# A nanobody against a DUF2690 domain

A glutamate, its acidic side chain flanked by leucine and threonine along a strand, marked this site on a DUF2690 domain-containing protein from Micromonosporaceae. The binder was a 122-residue nanobody. All structures and binding outcomes here were estimated by computation, and none was measured.

Target: MRIRPLAATATSATIGLALALAPVTPAAAYSGYGYDNQDPYATGCASSQVLLETVDIGTYSGVSVGTGYLWYSRSCGTNWISVRTKYASPSGWAGGITTNIYRDTPSGQALFTWTRPWVAGAVSWSDMLYAPVECVRAVGSVDSDHGVGVGWIHQPGC

Starting nanobody: QVQLVESGGGVVQAGGSLRLSCAASGSNFRIAVMAWYRQAPGNVRRLVAAISTGNGSTNYEDSVRGRFTISRDNAENTVSLQMNSLKPEDTAIYYCNVLYRYRNKYPFQESWGQGTQVTVSS

Computed backbone of the complex, before any changes:
Amino acid sequence: MRIRPLAATATSATIGLALALAPVTPAAAYSGYGYDNQDPYATGCASSQVLLETVDIGTYSGVSVGTGYLWYSRSCGTNWISVRTKYASPSGWAGGITTNIYRDTPSGQALFTWTRPWVAGAVSWSDMLYAPVECVRAVGSVDSDHGVGVGWIHQPGC
Amino acid sequence: QVQLVESGGGVVQAGGSLRLSCAASGSNFRIAVMAWYRQAPGNVRRLVAAISTGNGSTNYEDSVRGRFTISRDNAENTVSLQMNSLKPEDTAIYYCNVLYRYRNKYPFQESWGQGTQVTVSS
């Protein structure tokens, strides 16, 4: 089950909706590095998404606890990571799901940590980094009763 | 620009098989993802299957999972789609697609094949 924070959907204002008179100017839109740390769904960037790569999120002892997914937006030139969990949140709460993506030049990072309970199959995702020409690296982690899983993705075609 | 040559389409009875192939050519490029899309008459082009050049991870449209297999050969510039247990609903023009970049840090670019017809008769 996917759980969305309400605050992640309220980061954009469309001024044109409130002031629809002629001439109507478009609401300010993100572009370039202005996409950094913006939500891929609220911006519309996910509508042109391409899956670049996946990774198993495994514990040190070799137990798979989730899958990481590296996404690219054709229309926005942005990247983000999502994680799908295999198991529900660990018993006796101390768990999290972490999605983290890096761009080296210019330096940038988008980190998101989910710390509320989840059911098996839950999906969490980072905000975006604009990187149309840069390579990105991403990491997902999932806490479980089987231990903490970690998986790294290096962008393919780099 | 990377150029794509597709082959392997045709007419087949329901329950049959076809293998599509696509070769990418050009110079000084690196491919990130190779994919097959399809477009039925009156519909939008949609993803059928994709394979990464990093880990070799695959992704399939739900309706083809377990019936179609995407693979790339050792040269990593040729992608194939093995299509088994074909149904009339699989009738479409199939397009090869690559997402790539030039080694000089240009943005990701795409190339599309011209398309190859697959027709599945009942």
């Amino acid at each position: 089950m996917r759980i969305r924070p309400l605050a992640a959907t309220a980061t954009s204002a469309t001024i044109g909706l409130a002031l629809a008179l002629a001439p109507v100017t478009p609401a300010a839109a993100y572009s370039g590095y202005g996409y950094d740390n913006q939500d891929p769904y609220a911006t519309g960037c996910a509508s042109s998404q391409v899956l670049l790569e996946t990774v198993d999120i495994g514990t040190y002892s070799g137990v798979s606890v989730g899958t990481g997914y590296l996404w690219y937006s054709r229309s926005c030139g942005t990247n983000w990571i999502s994680v799908r969990t295999k198991y529900a949140s660990p018993s006796g709460w101390a768990g999290g799901i972490t999605t983290n993506i890096y761009r080296d030049t210019p330096s940038g990072q988008a980190l998101f940590t989910w710390t509320r309970p989840w059911v098996a199959g839950a999906v969490s995702w980072s905000d975006m980094l604009y990187a149309p020409v840069e390579c990105v690296r991403a990491v997902g982690s999932v806490d479980s009763d089987h231990g903490v899983g970690v998986g790294w993705i290096h962008q393919p075609g780099c | 620009q990377v150029q794509l040559v597709e082959s392997g389409g045709g007419v087949v009875q329901a329950g049959g098989s076809l293998r599509l192939s696509c070769a990418a050519s050009g110079s000084n490029f690196r491919i990130a993802v190779m994919a097959w899309y399809r477009q039925a008459p009156g519909n939008v082009r949609r993803l059928v299957a994709a394979i990464s050049t990093g880990n070799g991870s695959t992704n399939y449209e739900d309706s083809v999972r377990g019936r179609f297999t995407i693979s790339r050969d050792n040269a990593e510039n040729t992608v194939s789609l093995q299509m088994n247990s074909l149904k009339p609903e699989d009738t479409a023009i199939y397009y090869c697609n690559v997402l790539y970049r030039y080694r000089n840090k240009y943005p990701f670019q795409e190339s599309w094949g011209q398309g190859t017809q697959v027709t599945v008769s009942s």

Numbering runs sequentially along each chain, without an antibody scheme. Every replacement was in the nanobody, and each round was built on and compared with the best design so far.

## Round 1: arginine in place of Ser52

Predicted affinity was much lower with arginine. In CDR2, the serine had hydrogen-bonded to and packed against target Glu53, whereas the variant could not be docked reliably. Despite its complementary charge, arginine was probably too long for this close contact.

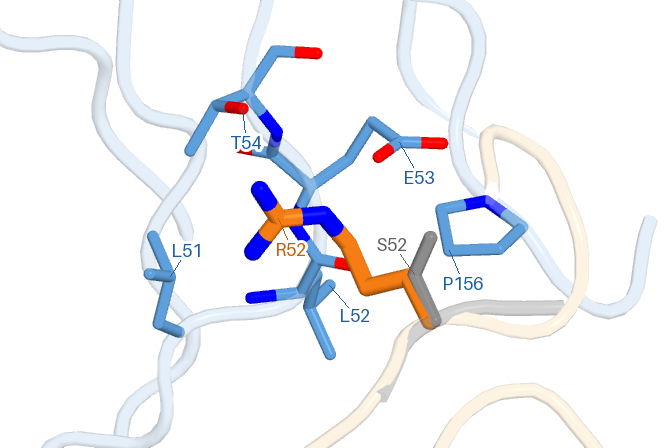
Arginine in place of Ser52, overlaid on the earlier pose near target Glu53, with the old side chain gray, the new one orange and target residues blue. These views use one predicted model apiece and draw its polar contacts as dashes; some don't hold up in repeat predictions, and the text doesn't count them.

## Round 2: alanine in place of Gly54, leucine in place of Ser57

Predicted binding was greatly reduced by this CDR2 pair. Gly54 had grazed target Glu53 and Pro156, while Ser57 had hydrogen-bonded to target Glu53 and Thr54. No dependable pose emerged. Leucine lacks serine's hydroxyl and alanine restricts the backbone, so either could have been responsible.

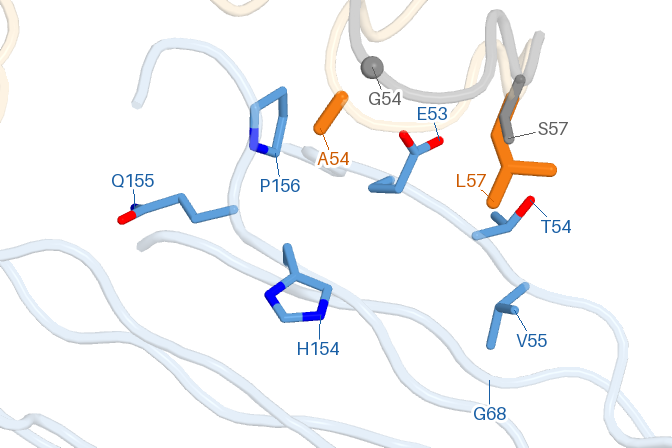
Alanine in place of Gly54 and leucine in place of Ser57, overlaid on the earlier pose near target Glu53, Thr54 and Pro156.

## Round 3: tyrosine in place of Thr53, phenylalanine in place of Leu99

Together these were predicted to be beneficial, and both were carried forward. In CDR3, Leu99 had packed against target Tyr72, and the phenylalanine also reached target Val50 and Leu52. Tyr53, like the threonine, only skimmed the target, though neighboring Ser52 gained a hydrogen bond to the backbone of target Leu52. Fuller hydrophobic packing was a plausible explanation, but neither replacement was tested alone.

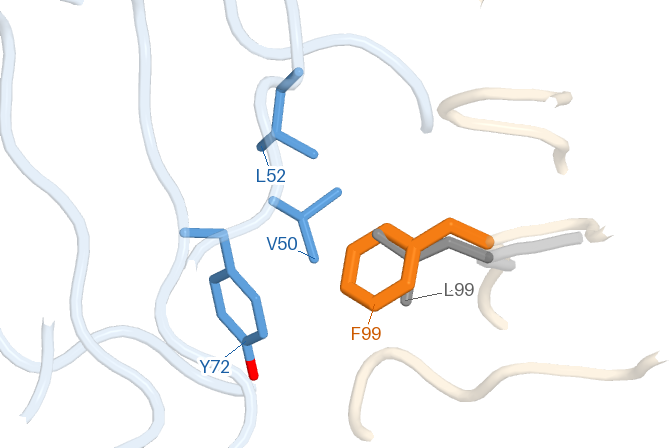
Phenylalanine in place of Leu99, with target Val50, Leu52 and Tyr72.

## Round 4: alanine in place of Val33, glutamate in place of Gly54, phenylalanine in place of Pro107

This variant was expected to be a far weaker binder. Val33 of CDR1 had rested on target Leu52, and Pro107 of CDR3 on target Val133. The new binding mode was uncertain. Lost packing, an acid near target Glu53 or an altered CDR3 shape could each have contributed.

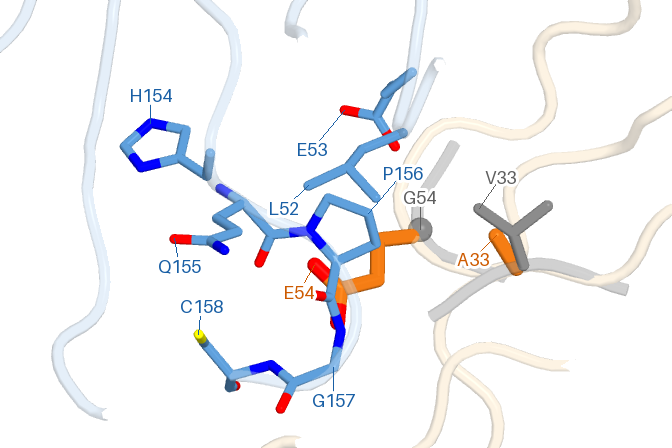
Glutamate in place of Gly54 and alanine in place of Val33, overlaid on the earlier pose near target Leu52, Glu53 and Pro156.

## Round 5: histidine in place of Asn55

Histidine was predicted to be strongly deleterious. It kept the asparagine's packing and backbone hydrogen bond with target Glu53 but lost the bond to the backbone of target Thr54. The small amide apparently suited this strand better than a ring, and new packing of binder Phe108 on target Leu52 did not compensate.

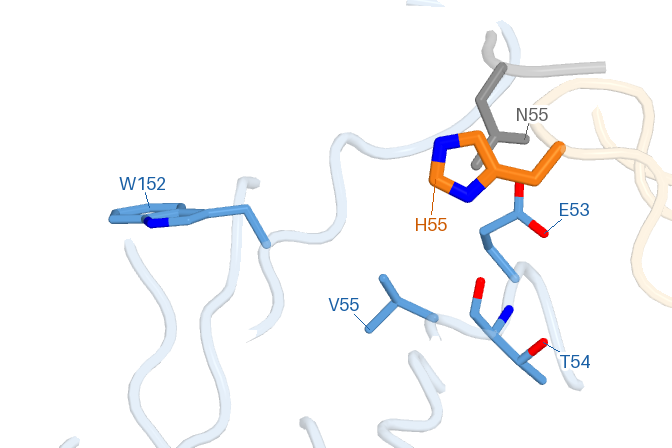
Histidine in place of Asn55, with target Glu53, Thr54 and Val55.

## Round 6: tryptophan in place of Pro107

Predicted affinity fell sharply. The proline had lain against target Val133, but tryptophan left the complex without a trustworthy pose. Its bulk, or the loss of proline's backbone constraint, may have disturbed CDR3.

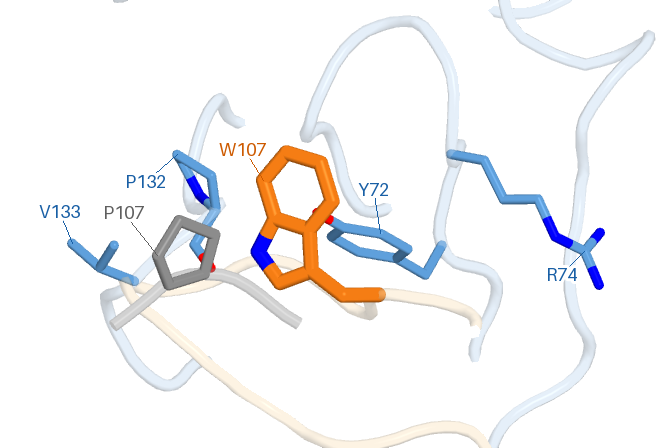
Tryptophan in place of Pro107, overlaid on the earlier pose near target Pro132 and Val133.

## Round 7: aspartate in place of Glu110

Predicted binding was improved, and aspartate joined the best design so far. This CDR3 residue kept its salt bridge with target Arg74 while giving up the glutamate's packing against it. A shorter, less flexible acid may have held the charge pair more economically, though the contacts alone did not explain the gain.

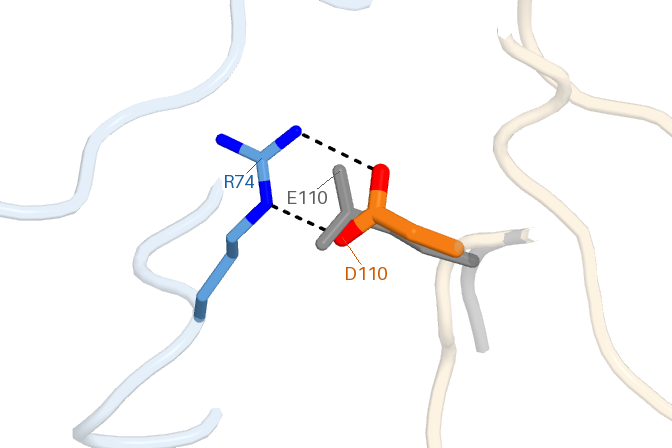
Aspartate in place of Glu110, with target Arg74.

## Round 8: alanine in place of Tyr106, methionine in place of Phe108

These CDR3 replacements gave a much lower predicted affinity. Position 106 stayed marginal to the interface. Phe108 had packed on target Tyr72 and Gln155, whereas methionine only brushed target Pro132 and Gln155. Binder Ser52 and Pro107 also lost packing, suggesting a wider loosening, although framework Tyr37 gained a hydrogen bond to target Arg74.

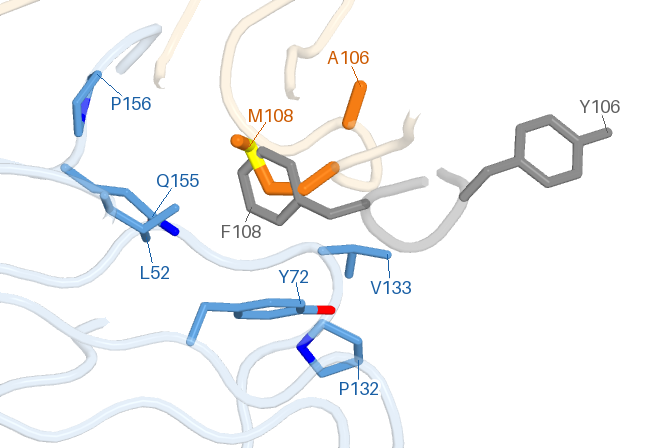
Methionine in place of Phe108 and alanine in place of Tyr106, with target Tyr72, Pro132, Val133 and Gln155.

## Round 9: histidine in place of Asn55

With Asp110 now present, histidine again greatly reduced predicted binding. The asparagine had hydrogen-bonded to target Glu53 and the Thr54 backbone, and this time the variant had no reliable placement. Both results pointed to a need for the amide's geometry.

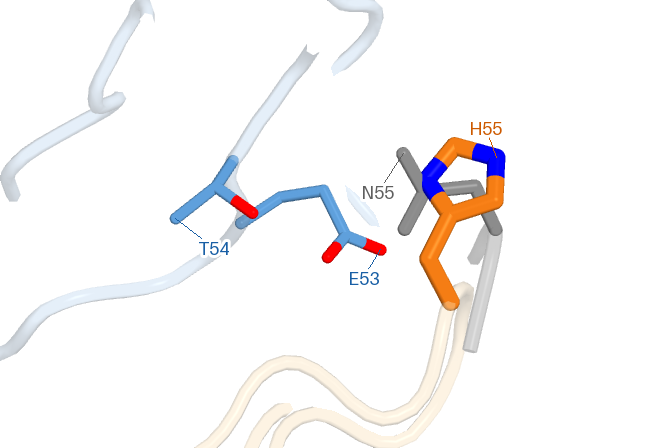
Histidine in place of Asn55, with target Glu53 and Thr54.

## Round 10: glycine in place of Ser52, tyrosine in place of Phe108

The pair was predicted to be highly deleterious, and its pose was unresolved. Glycine removed the hydroxyl from a residue that had hydrogen-bonded to target Glu53 and the Leu52 backbone. Tyrosine added one to a ring that had packed on target Tyr72 and Gln155. Their effects could not be separated.

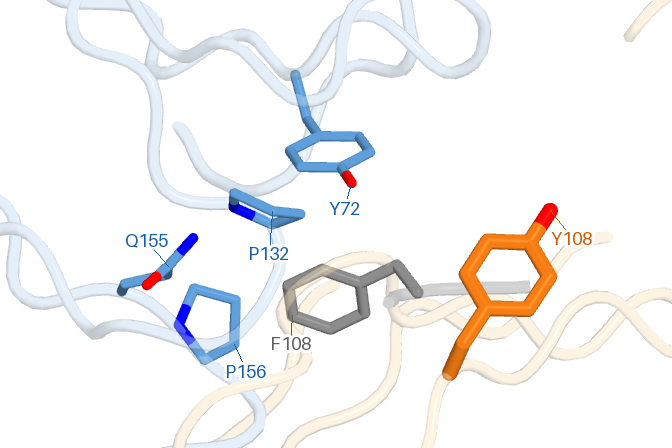
Tyrosine in place of Phe108, overlaid on the earlier pose near target Tyr72, Pro132 and Gln155.

## Round 11: methionine in place of Phe108

On its own, methionine was expected to make a much weaker binder. No convincing pose was found to compare with the phenylalanine's packing on target Tyr72 and Gln155. In this background, a flexible chain apparently could not stand in for the ring.

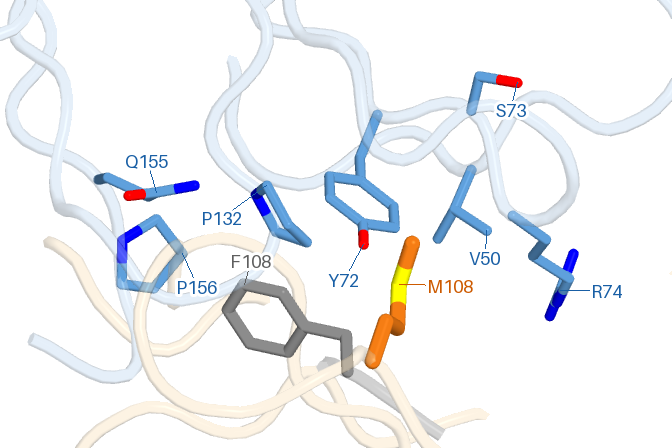
Methionine in place of Phe108, overlaid on the earlier pose near target Tyr72, Pro132 and Gln155.

## Round 12: glutamine in place of Pro107

Predicted affinity was far lower. Proline had packed on target Pro132 and Val133, but glutamine made no lasting contact, and the nanobody adopted a different pose. As in round 6, the result suggested that a compact, rigid residue suited this nonpolar loop.

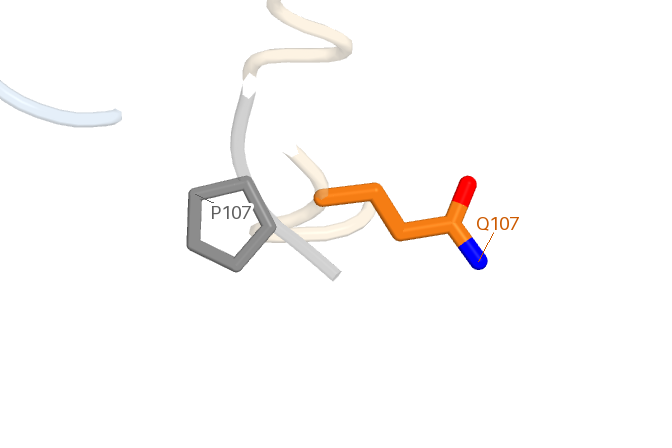
Glutamine in place of Pro107, with the old binder overlaid on the new pose and no target residue near enough to draw.

## Round 13: threonine in place of Tyr53, serine in place of Asn104, methionine in place of Phe108

Predicted affinity was higher, and all three were kept. Met108 lost the ring's packing on target Gln155 but held target Tyr72 and made a backbone-to-backbone hydrogen bond with target Pro132. Positions 53 and 104 remained peripheral. Binder Ser57 gained a hydrogen bond to target Glu53, while Ser52 lost its bond to the target Leu52 backbone. Given round 11, methionine seemed to depend on one or both companion replacements, for reasons the contacts left unclear.

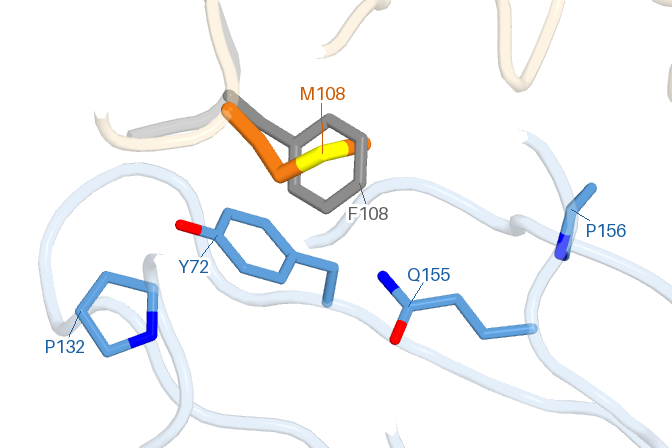
Methionine in place of Phe108, with target Tyr72, Pro132, Gln155 and Pro156.

## Round 14: arginine in place of Ile31, tyrosine in place of Ala32, valine in place of Ser52

Predicted binding was severely reduced, with no credible docking. In CDR1, Ile31 had grazed target Gly157 and Ala32 had packed on target Pro156. Larger residues may have crowded that loop, and valine could not supply serine's side-chain hydrogen bond to target Glu53.

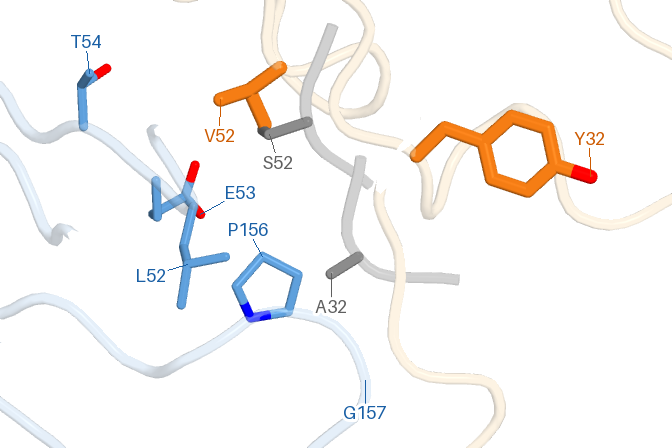
Valine in place of Ser52 and tyrosine in place of Ala32, with target Glu53, Pro156 and Gly157.

## Round 15: leucine in place of Phe99, leucine in place of Pro107, glutamate in place of Asp110

The combination was predicted to be strongly deleterious. Phe99 had covered target Val50, Leu52, Tyr72 and Arg74, of which leucine reached only Val50. Leu107 kept packing on target Pro132 and added a backbone hydrogen bond to it. Glu110 retained the salt bridge, while binder Arg101 lost its bond to the backbone of target Gly157. Reversing two previously accepted replacements probably mattered, but Leu107 may have contributed too.

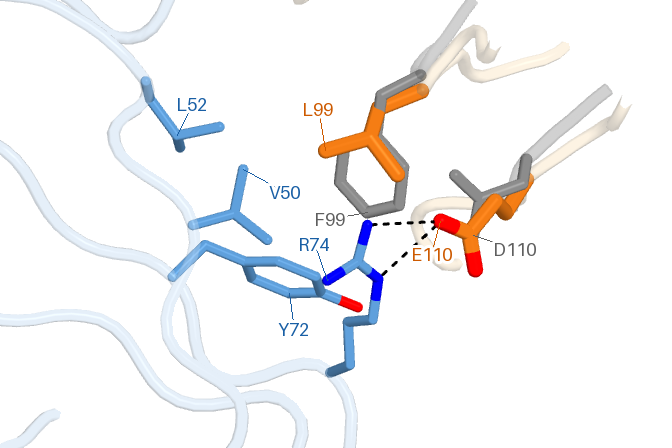
Leucine in place of Phe99 and glutamate in place of Asp110, with target Val50, Leu52, Tyr72 and Arg74.

## The final design

The round 13 design was the best overall, with a confidently modelled interface and much higher predicted affinity than the start. It differed from the starting nanobody by Phe99, Ser104, Met108 and Asp110.

Final nanobody: QVQLVESGGGVVQAGGSLRLSCAASGSNFRIAVMAWYRQAPGNVRRLVAAISTGNGSTNYEDSVRGRFTISRDNAENTVSLQMNSLKPEDTAIYYCNVFYRYRSKYPMQDSWGQGTQVTVSS

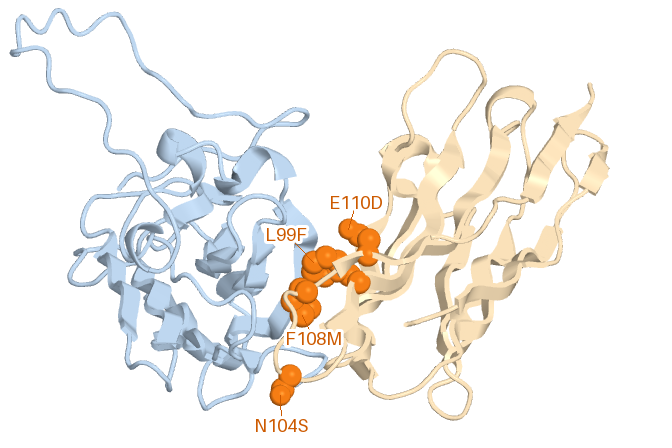
The final complex, with the target pale blue, the binder pale orange and side chains that differ from the start as orange spheres.

## What the predictions favored

Along target Glu53 and Thr54, the predictions favored small hydrogen-bonding residues: binder Ser52, Asn55 and Ser57, with Gly54 left intact. The target patch of Val50, Leu52 and Tyr72 suited hydrophobic cover from binder Phe99, supported by Val33 and residue 108. Target Arg74 paired best with the short acid Asp110. On the target loops, binder Pro107 rested against Pro132, Ala32 against Pro156, and Arg101 hydrogen-bonded to backbone atoms.

The predictions argued against a long basic residue at binder position 52, histidine at 55 and replacing Pro107. Methionine at 108 was favored only alongside Thr53 and Ser104, and was best avoided as a lone replacement.